The target is an LpdD-like chaperone-like domain-containing protein from Paenibacillus: MSETYNEAVLPGADIRVEAIRQGRDWLFLVSGGDAHIGAVSTSWIEAGQWKVATHTVPGHREDELSAAMALHAAEALGTTVTVAAGIHYDKLRKEDIAEVVEQAWRRFTIELDRVSR

The starting binder is a nanobody: QWQLVESGGGLVQAGGSLRLSCTASGFIAMFPVMGWYRQTAGNEREWVAFISLLGSTNYADSVKGRFTISRDNAKNTVYLQMNSLKPEDTAVYYCAAFPDALRILTGSAVYWGQGTPVTVSS

Here is the predicted structure of the unmutated complex.
Amino acid sequence: MSETYNEAVLPGADIRVEAIRQGRDWLFLVSGGDAHIGAVSTSWIEAGQWKVATHTVPGHREDELSAAMALHAAEALGTTVTVAAGIHYDKLRKEDIAEVVEQAWRRFTIELDRVSR
Amino acid sequence: QWQLVESGGGLVQAGGSLRLSCTASGFIAMFPVMGWYRQTAGNEREWVAFISLLGSTNYADSVKGRFTISRDNAKNTVYLQMNSLKPEDTAVYYCAAFPDALRILTGSAVYWGQGTPVTVSS
């Protein structure tokens, strides 16, 4: 009787993460809902310290998420990582935001594990 | 950048209570799982309690029924209420953040605070 749990019922169920190799470096595309780019973050190492820089499209709030993902993936892979995030759902309730964030990280972590093998 | 800032540690008598707080700032505030580890001298850090953004909780067997974890998402803060404290609860308590709930079980990709000491005297 669980007819739509994986798509129509759970917010963020359609989130996709695609990893694209650029030489030794990686780009991750994180998309969901009415997906259009809201933020792009790049993390790199400089003098032994991991850095992150973010470009945000005005009116979008994916900047903190893309920055966290880029820094985490860069540290985990030991290389430069860019994350572009475009996640947009209309009429999202407050508790649904937490579910979307959890789904985004779940999918991101699966893809990060895949490319680190 | 990011911070995990712990507070609320101190000296307490056995049977007493303490409440720890941890506030996340910077990119780490976007991590959906936060919680606590603890470490005694000469030992590895051990898992204590974690809570997700949705409020789902997990506790180590040694603290179940005595400790309660909660969170205030508007403040990016988690709390650990420690009741019925025992001398074996003496440790440095570290706030931790994980990118997802599955990482709690594997122990990978954990970000740490600087720790807050708790001493339980008999």

The site is mostly helical. Target Leu65, Ala68, Leu71 and Trp105 offer nonpolar surface, with polar His72 and Thr109 and acidic Glu64, Glu75, Glu102 and Asp113 around them. Numbering is sequential along each chain and follows no antibody scheme. All structures and binding effects here are computed, not measured. Each design is built on the best so far, called the reference, which at first is the starting nanobody.

Problem: In the binder, CDR1 Phe27 rests on target Ala68 and Leu71, while CDR3 Asp100 touches target Arg106 and hydrogen-bonds to Thr109. What is the expected affinity change for F27I+D100M?

Solution: A predicted decrease, with no reliable pose. Isoleucine offers less surface than the ring and methionine is a poor hydrogen-bond acceptor, so either edit could be responsible.

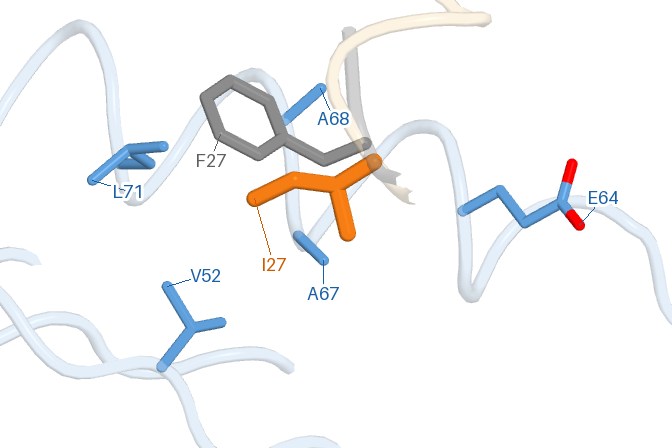
F27I is shown with target Val52, Glu64, Ala67, Ala68 and Leu71 in blue, the old side chain in gray and the new one in orange. Only one of the repeated predictions is pictured each time, with dashes for its possible hydrogen bonds; only those that persist from model to model count as bonds in the text.

Problem: Binder Met30 lies against target Glu64, Leu65 and Ala68, with a backbone hydrogen bond to Trp105. Binder Pro99 touches that same tryptophan. Does M30Y+P99L weaken the interaction?

Solution: Yes, it is predicted to weaken greatly. The complex is uncertain, but both replacements are bulkier and may crowd the surface around target Trp105.

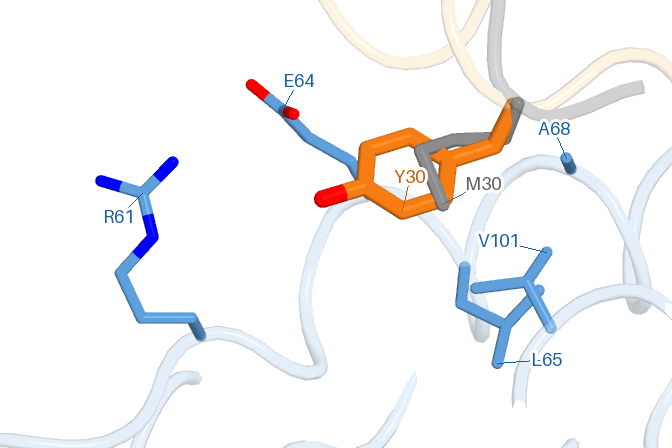
M30Y is shown with target Arg61, Glu64, Leu65, Ala68 and Val101.

Problem: Binder Pro99 sits on target Trp105, and binder Tyr111, also in CDR3, hydrogen-bonds to target His72 and Glu75. Is binding preserved in P99Y+Y111H?

Solution: No, predicted binding is much reduced, and no clear pose emerges. Tyrosine may not fit proline's space, and the shorter histidine may fall short of target Glu75.

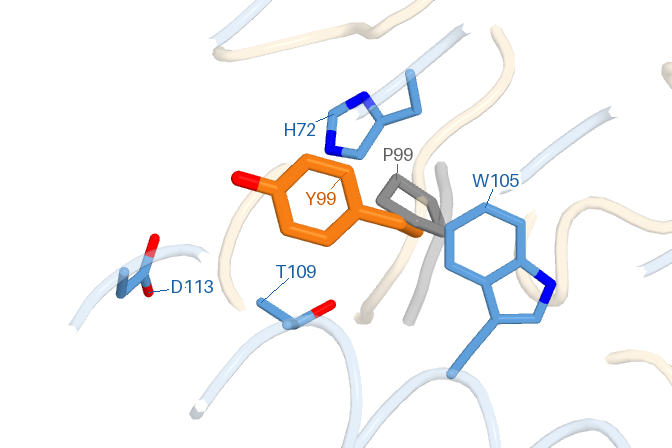
P99Y is shown with target His72, Trp105, Thr109 and Asp113.

Problem: In CDR1, binder Met30 touches target Glu64, Leu65 and Ala68, and binder Pro32 touches target Glu102 and Trp105. Rate M30W+P32R: helps, hurts, or neutral?

Solution: It hurts predicted binding, leaving the contacts uncertain. Two large side chains may be hard to accommodate where this loop meets the helices.

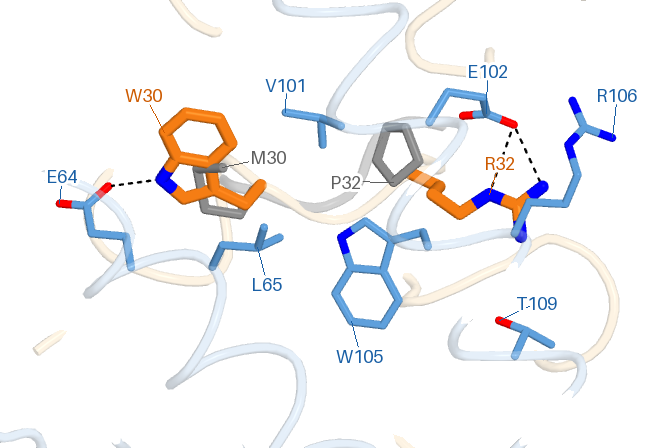
M30W+P32R is shown with target residues including Glu64, Leu65, Glu102 and Trp105.

Problem: Binder Ser52 in CDR2 grazes target Glu102, and binder Ala109 in CDR3 grazes target His72. How would S52H+A109Q change the interaction?

Solution: It is expected to weaken it sharply. No dependable pose shows why, though these small residues may occupy places with little spare room.

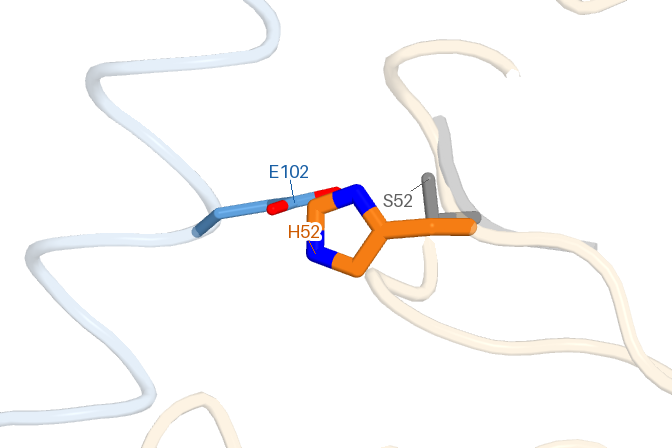
S52H is overlaid on the reference pose beside target Glu102.

Problem: Binder Met30 covers target Glu64, Leu65 and Ala68, while binder Ala109 just reaches target His72. What is the expected affinity change for M30G+A109V?

Solution: A large predicted decrease, without a settled pose. Glycine presumably gives up methionine's packing, and branched valine may crowd CDR3.

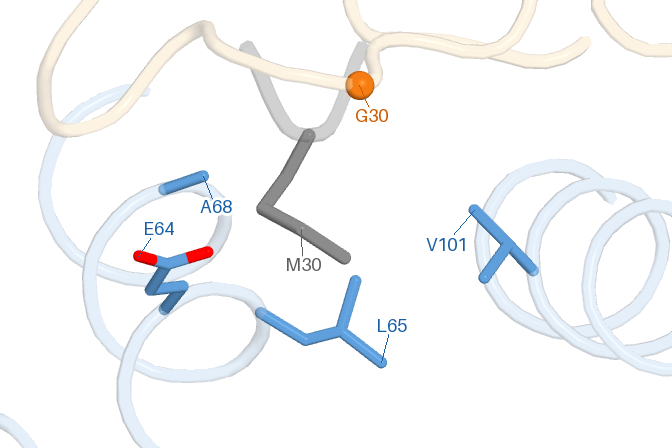
M30G is overlaid on the reference pose with target Glu64, Leu65, Ala68 and Val101.

Problem: Binder Pro99 contacts target Trp105. Further along CDR3, Arg103 touches target Thr109 and forms a salt bridge with Asp113. Does P99T+R103T weaken the interaction?

Solution: Yes, the modelled interaction weakens, and its geometry is unclear. Threonine supplies neither proline's rigidity nor arginine's charge, and either loss could matter.

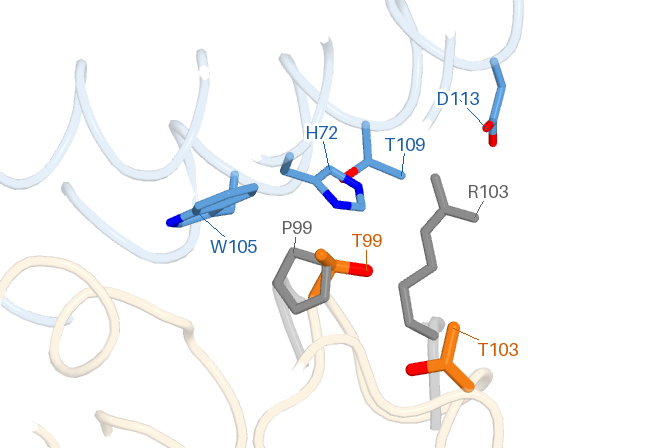
P99T+R103T is shown with target His72, Trp105, Thr109 and Asp113.

Problem: Binder Phe27 lies on target Ala68 and Leu71, and binder Pro99 on target Trp105. Is binding preserved in F27L+P99Y?

Solution: No, computed binding falls steeply, and the binder cannot be placed with confidence. Tyrosine at binder position 99 again accompanies a large loss, which suggests a poor fit, although the smaller leucine may contribute.

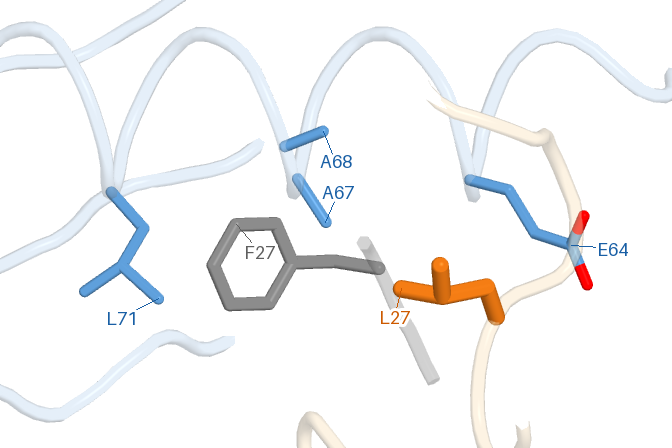
F27L is overlaid on the reference pose with target Glu64, Ala67, Ala68 and Leu71.

Problem: Binder Phe27 meets target Ala68 and Leu71, and its CDR1 neighbour Phe31 meets target His72 and Trp105. Rate F27W+F31S: helps, hurts, or neutral?

Solution: It hurts predicted binding badly. The new contacts are unresolved, but tryptophan may be too large for the first patch and serine too small and polar for the second.

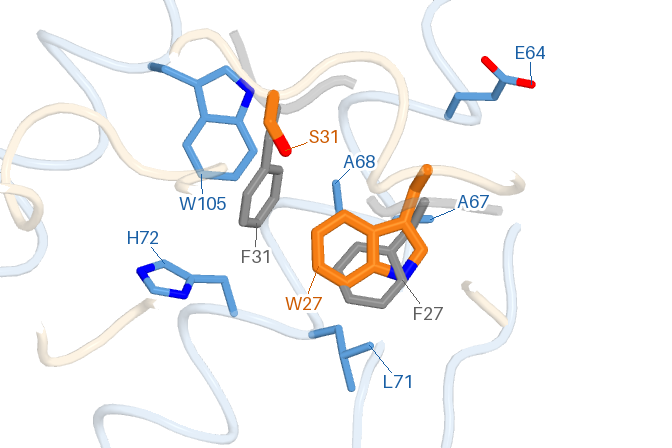
F27W+F31S is overlaid on the reference pose with target residues including Ala68, Leu71, His72 and Trp105.

Problem: Binder Met30 rests on target Glu64, Leu65 and Ala68, and binder Pro99 on target Trp105. How would M30L+P99A change the interaction?

Solution: It is predicted to weaken it greatly, with no trustworthy pose. Both positions stay nonpolar, so shape probably matters: leucine branches where methionine extends, and alanine lacks proline's ring.

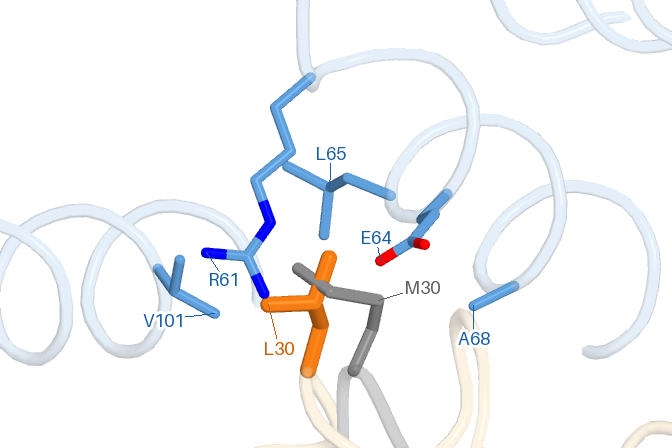
M30L is shown with target Arg61, Glu64, Leu65, Ala68 and Val101.

Problem: Binder Arg103 pairs with target Asp113 and touches Thr109, while binder Ala109 brushes target His72. What is the expected affinity change for R103D+A109D?

Solution: A large computed decrease. The pose is uncertain, but an acidic site would probably repel two new carboxylates, one of which replaces a salt-bridging arginine.

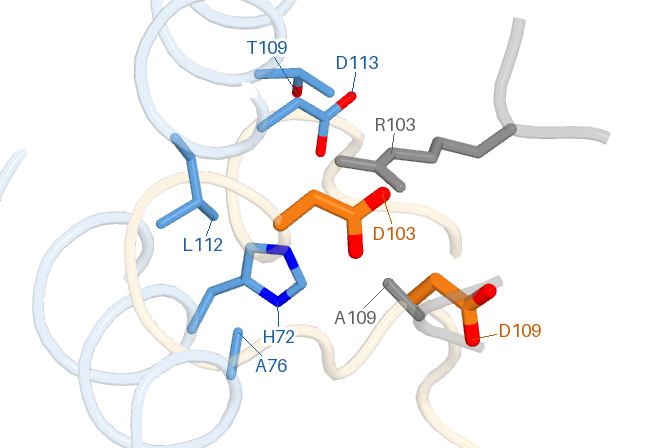
R103D+A109D is overlaid on the reference pose with target His72, Ala76, Thr109, Leu112 and Asp113.

Problem: Binder Ser52 grazes target Glu102, and binder Leu102 in CDR3 has no lasting target contact. Does S52T+L102R weaken the interaction?

Solution: No, the predicted interaction tightens, and this design becomes the reference. Binder Arg102 forms a salt bridge with target Asp113, although binder Arg103 loses its packing against target Thr109. Binder Thr52 still only grazes target Glu102. The added charge pair is the likelier explanation, but neither edit is tested alone.

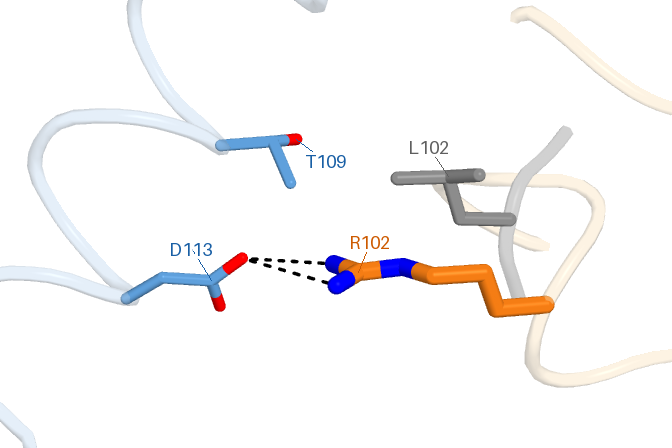
L102R is shown with target Thr109 and Asp113, the old binder overlaid on the new pose.

Problem: In this reference, binder Phe27 spans target Val52, Glu64, Ala67, Ala68 and Leu71, and binder Met30 touches target Glu64 and Leu65. Is binding preserved in F27R+M30L?

Solution: No, expected binding drops sharply, and no convincing pose forms. Arginine probably suits this largely nonpolar patch poorly, despite the nearby glutamate, and leucine may again be a poor substitute for methionine.

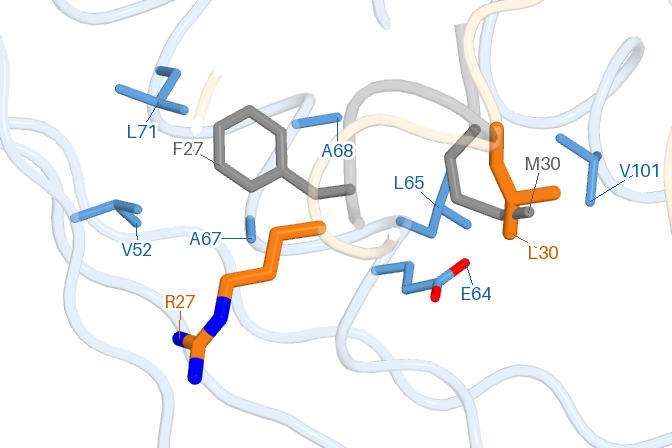
F27R+M30L is shown with target residues including Val52, Glu64, Leu65, Ala68 and Leu71.

Problem: Neither Phe98 nor Ala109, both in the binder's CDR3, holds a steady target contact in the reference. Rate F98A+A109G: helps, hurts, or neutral?

Solution: It helps predicted binding greatly, and both edits join the reference. Binder Ala98 makes no steady contact either, and binder Gly109 only brushes target His72, so the contacts do not explain the gain. Smaller residues may let the loop settle more comfortably.

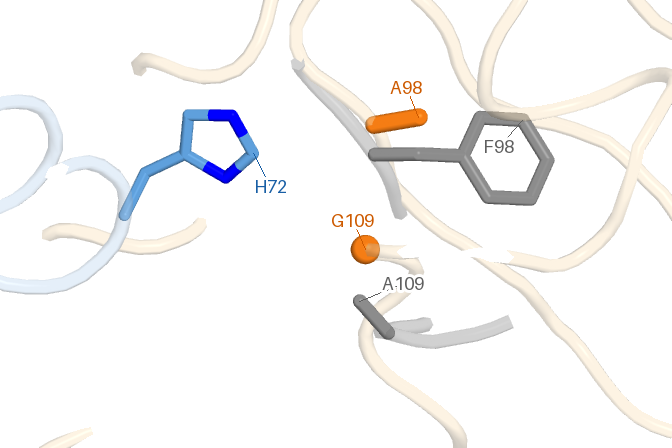
F98A+A109G is shown with target His72.

Problem: Binder Met30 touches target Glu64 and Leu65 and keeps its backbone hydrogen bond to Trp105. Binder Pro99 now contacts target His72, Trp105 and Thr109. How would M30G+P99A change the interaction?

Solution: It is computed to weaken it severely. Binder Gly30 merely skims target Val101 and Trp105, without the hydrogen bond, and binder Ala99 keeps target His72 and Trp105 but loses Thr109. Binder Pro32 and Tyr111 also lose packing against target Glu102 and His72, respectively, suggesting that both loops sit more loosely.

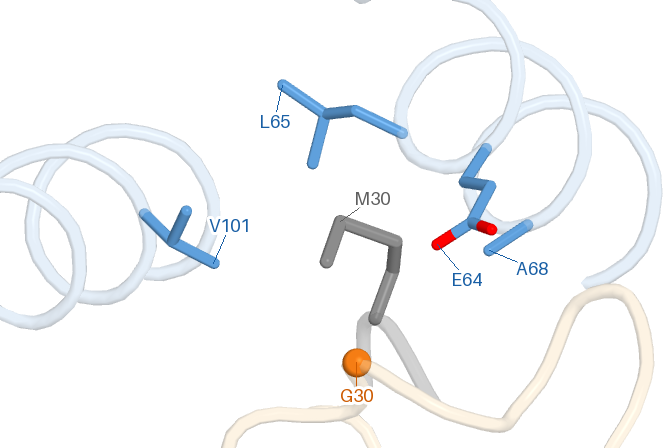
M30G is shown with target Glu64, Leu65, Ala68 and Val101.

Problem: Binder Phe31 contacts target Ala68, His72 and Trp105. Binder Tyr111 lies against target Leu71, His72 and Glu75, hydrogen-bonding to the latter two. What is the expected affinity change for F31L+Y111R?

Solution: A predicted increase, making this the reference. Binder Arg111 keeps target Leu71 and forms a salt bridge with Glu75, while binder Leu31 retains only target Trp105. Binder Met30 gains target Val101, and binder Pro32 loses target Glu102. The charge pair plausibly outweighs the lost contacts, though either edit may contribute.

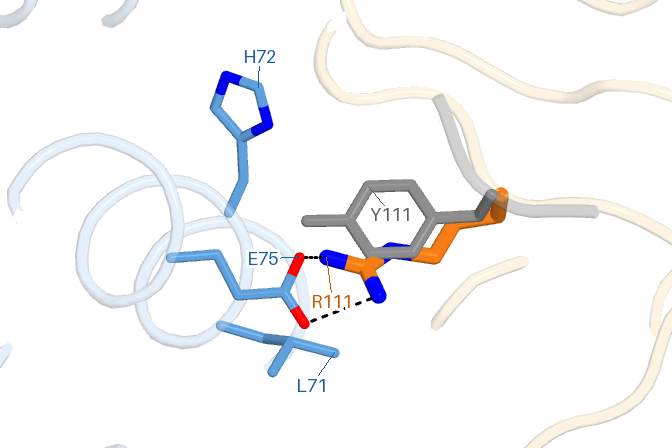
Y111R is shown with target Leu71, His72 and Glu75.

Problem: Binder Pro99 sits against target His72 and Trp105, and binder Arg111 touches target Leu71 and pairs with Glu75. Does P99I+R111H weaken the interaction?

Solution: Yes, predicted binding is far weaker, with the pose unresolved. Isoleucine may distort the loop, and short, mostly neutral histidine is unlikely to keep the salt bridge.

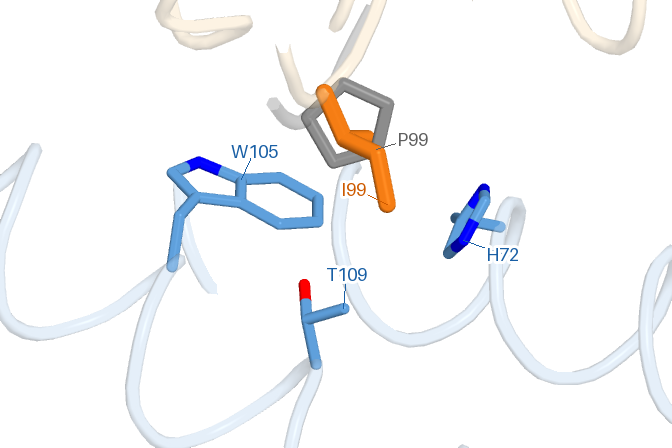
P99I is shown with target His72, Trp105 and Thr109.

Problem: Binder Pro32 rests on target Trp105, and binder Arg102 pairs with target Asp113. Is binding preserved in P32W+R102N?

Solution: No, modelled binding is greatly reduced. With no reliable structure to inspect, crowding by tryptophan and the loss of arginine's charge are both plausible causes.

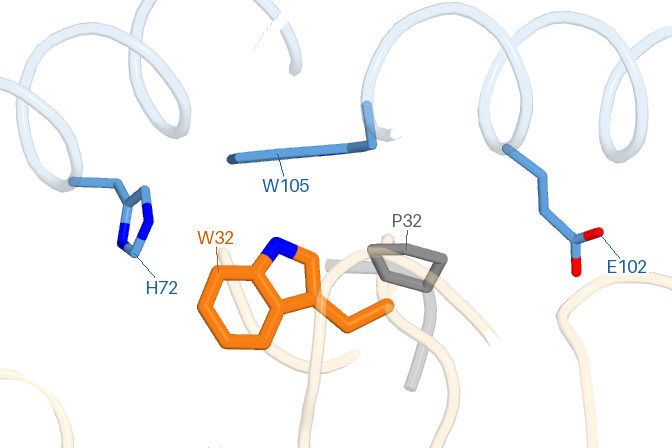
P32W is shown with target His72, Glu102 and Trp105.

Problem: Binder Met30 contacts target Glu64, Leu65 and Val101, and binder Arg111 engages target Leu71 and Glu75. Rate M30L+R111Y: helps, hurts, or neutral?

Solution: It hurts predicted binding severely, so the reference stands. Binder Leu30 keeps the backbone hydrogen bond to target Trp105 and touches Glu64 and Ala68, but loses Leu65 and Val101. Binder Tyr111 hydrogen-bonds to target His72, and the salt bridge with Glu75 is gone. Binder Phe27 trades target Val52, Glu64 and Ala67 for His72, while binder Pro99 gains target Thr109. A shifted CDR1 and the missing charge pair may share the blame.

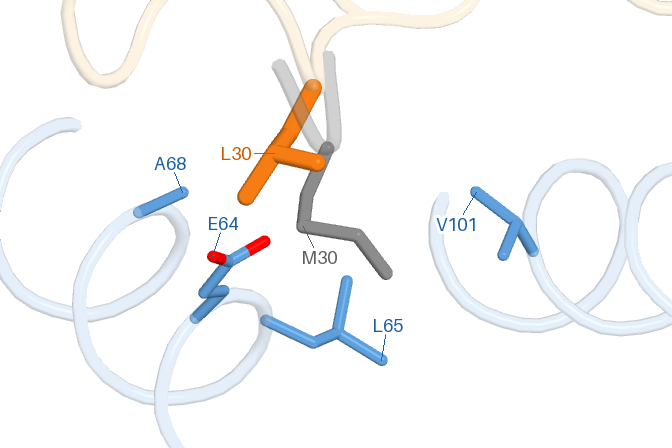
M30L is shown with target Glu64, Leu65, Ala68 and Val101.

The best design overall carries F31L+S52T+F98A+L102R+A109G+Y111R and is predicted to bind far better than the start, with a confidently modelled interface: QWQLVESGGGLVQAGGSLRLSCTASGFIAMLPVMGWYRQTAGNEREWVAFITLLGSTNYADSVKGRFTISRDNAKNTVYLQMNSLKPEDTAVYYCAAAPDARRILTGSGVRWGQGTPVTVSS

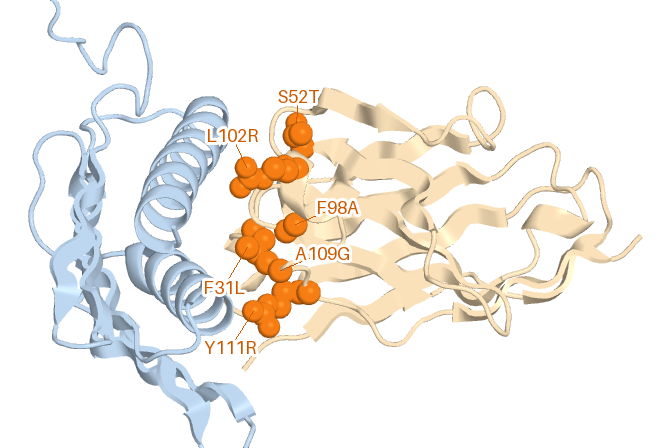
The final complex is shown with the target in pale blue, the binder in pale orange and the side chains that differ from the start as orange spheres.

Against this target, the predictions favor a closely fitted nonpolar core. Binder Phe27 lays an aromatic ring across the patch around target Ala68 and Leu71, and unbranched binder Met30 reaches target Leu65 and Val101. Binder Leu31, Pro32 and Pro99 gather around target Trp105. Binder Leu53 and Leu54, never varied, cover target Ala98 and make backbone hydrogen bonds to Glu102, while binder Asp100 hydrogen-bonds to target Thr109.

Around that core, the predictions favor long, positive side chains facing acids: binder Arg102 and Arg103 at target Asp113, and binder Arg111 at target Glu75. They also favor small residues at binder positions 98 and 109. They disfavor replacing binder Phe27, Met30, Pro32 or Pro99, enlarging binder position 109, or exchanging those arginines for neutral or acidic residues. Because every design pairs two edits, each preference at a single position remains an inference.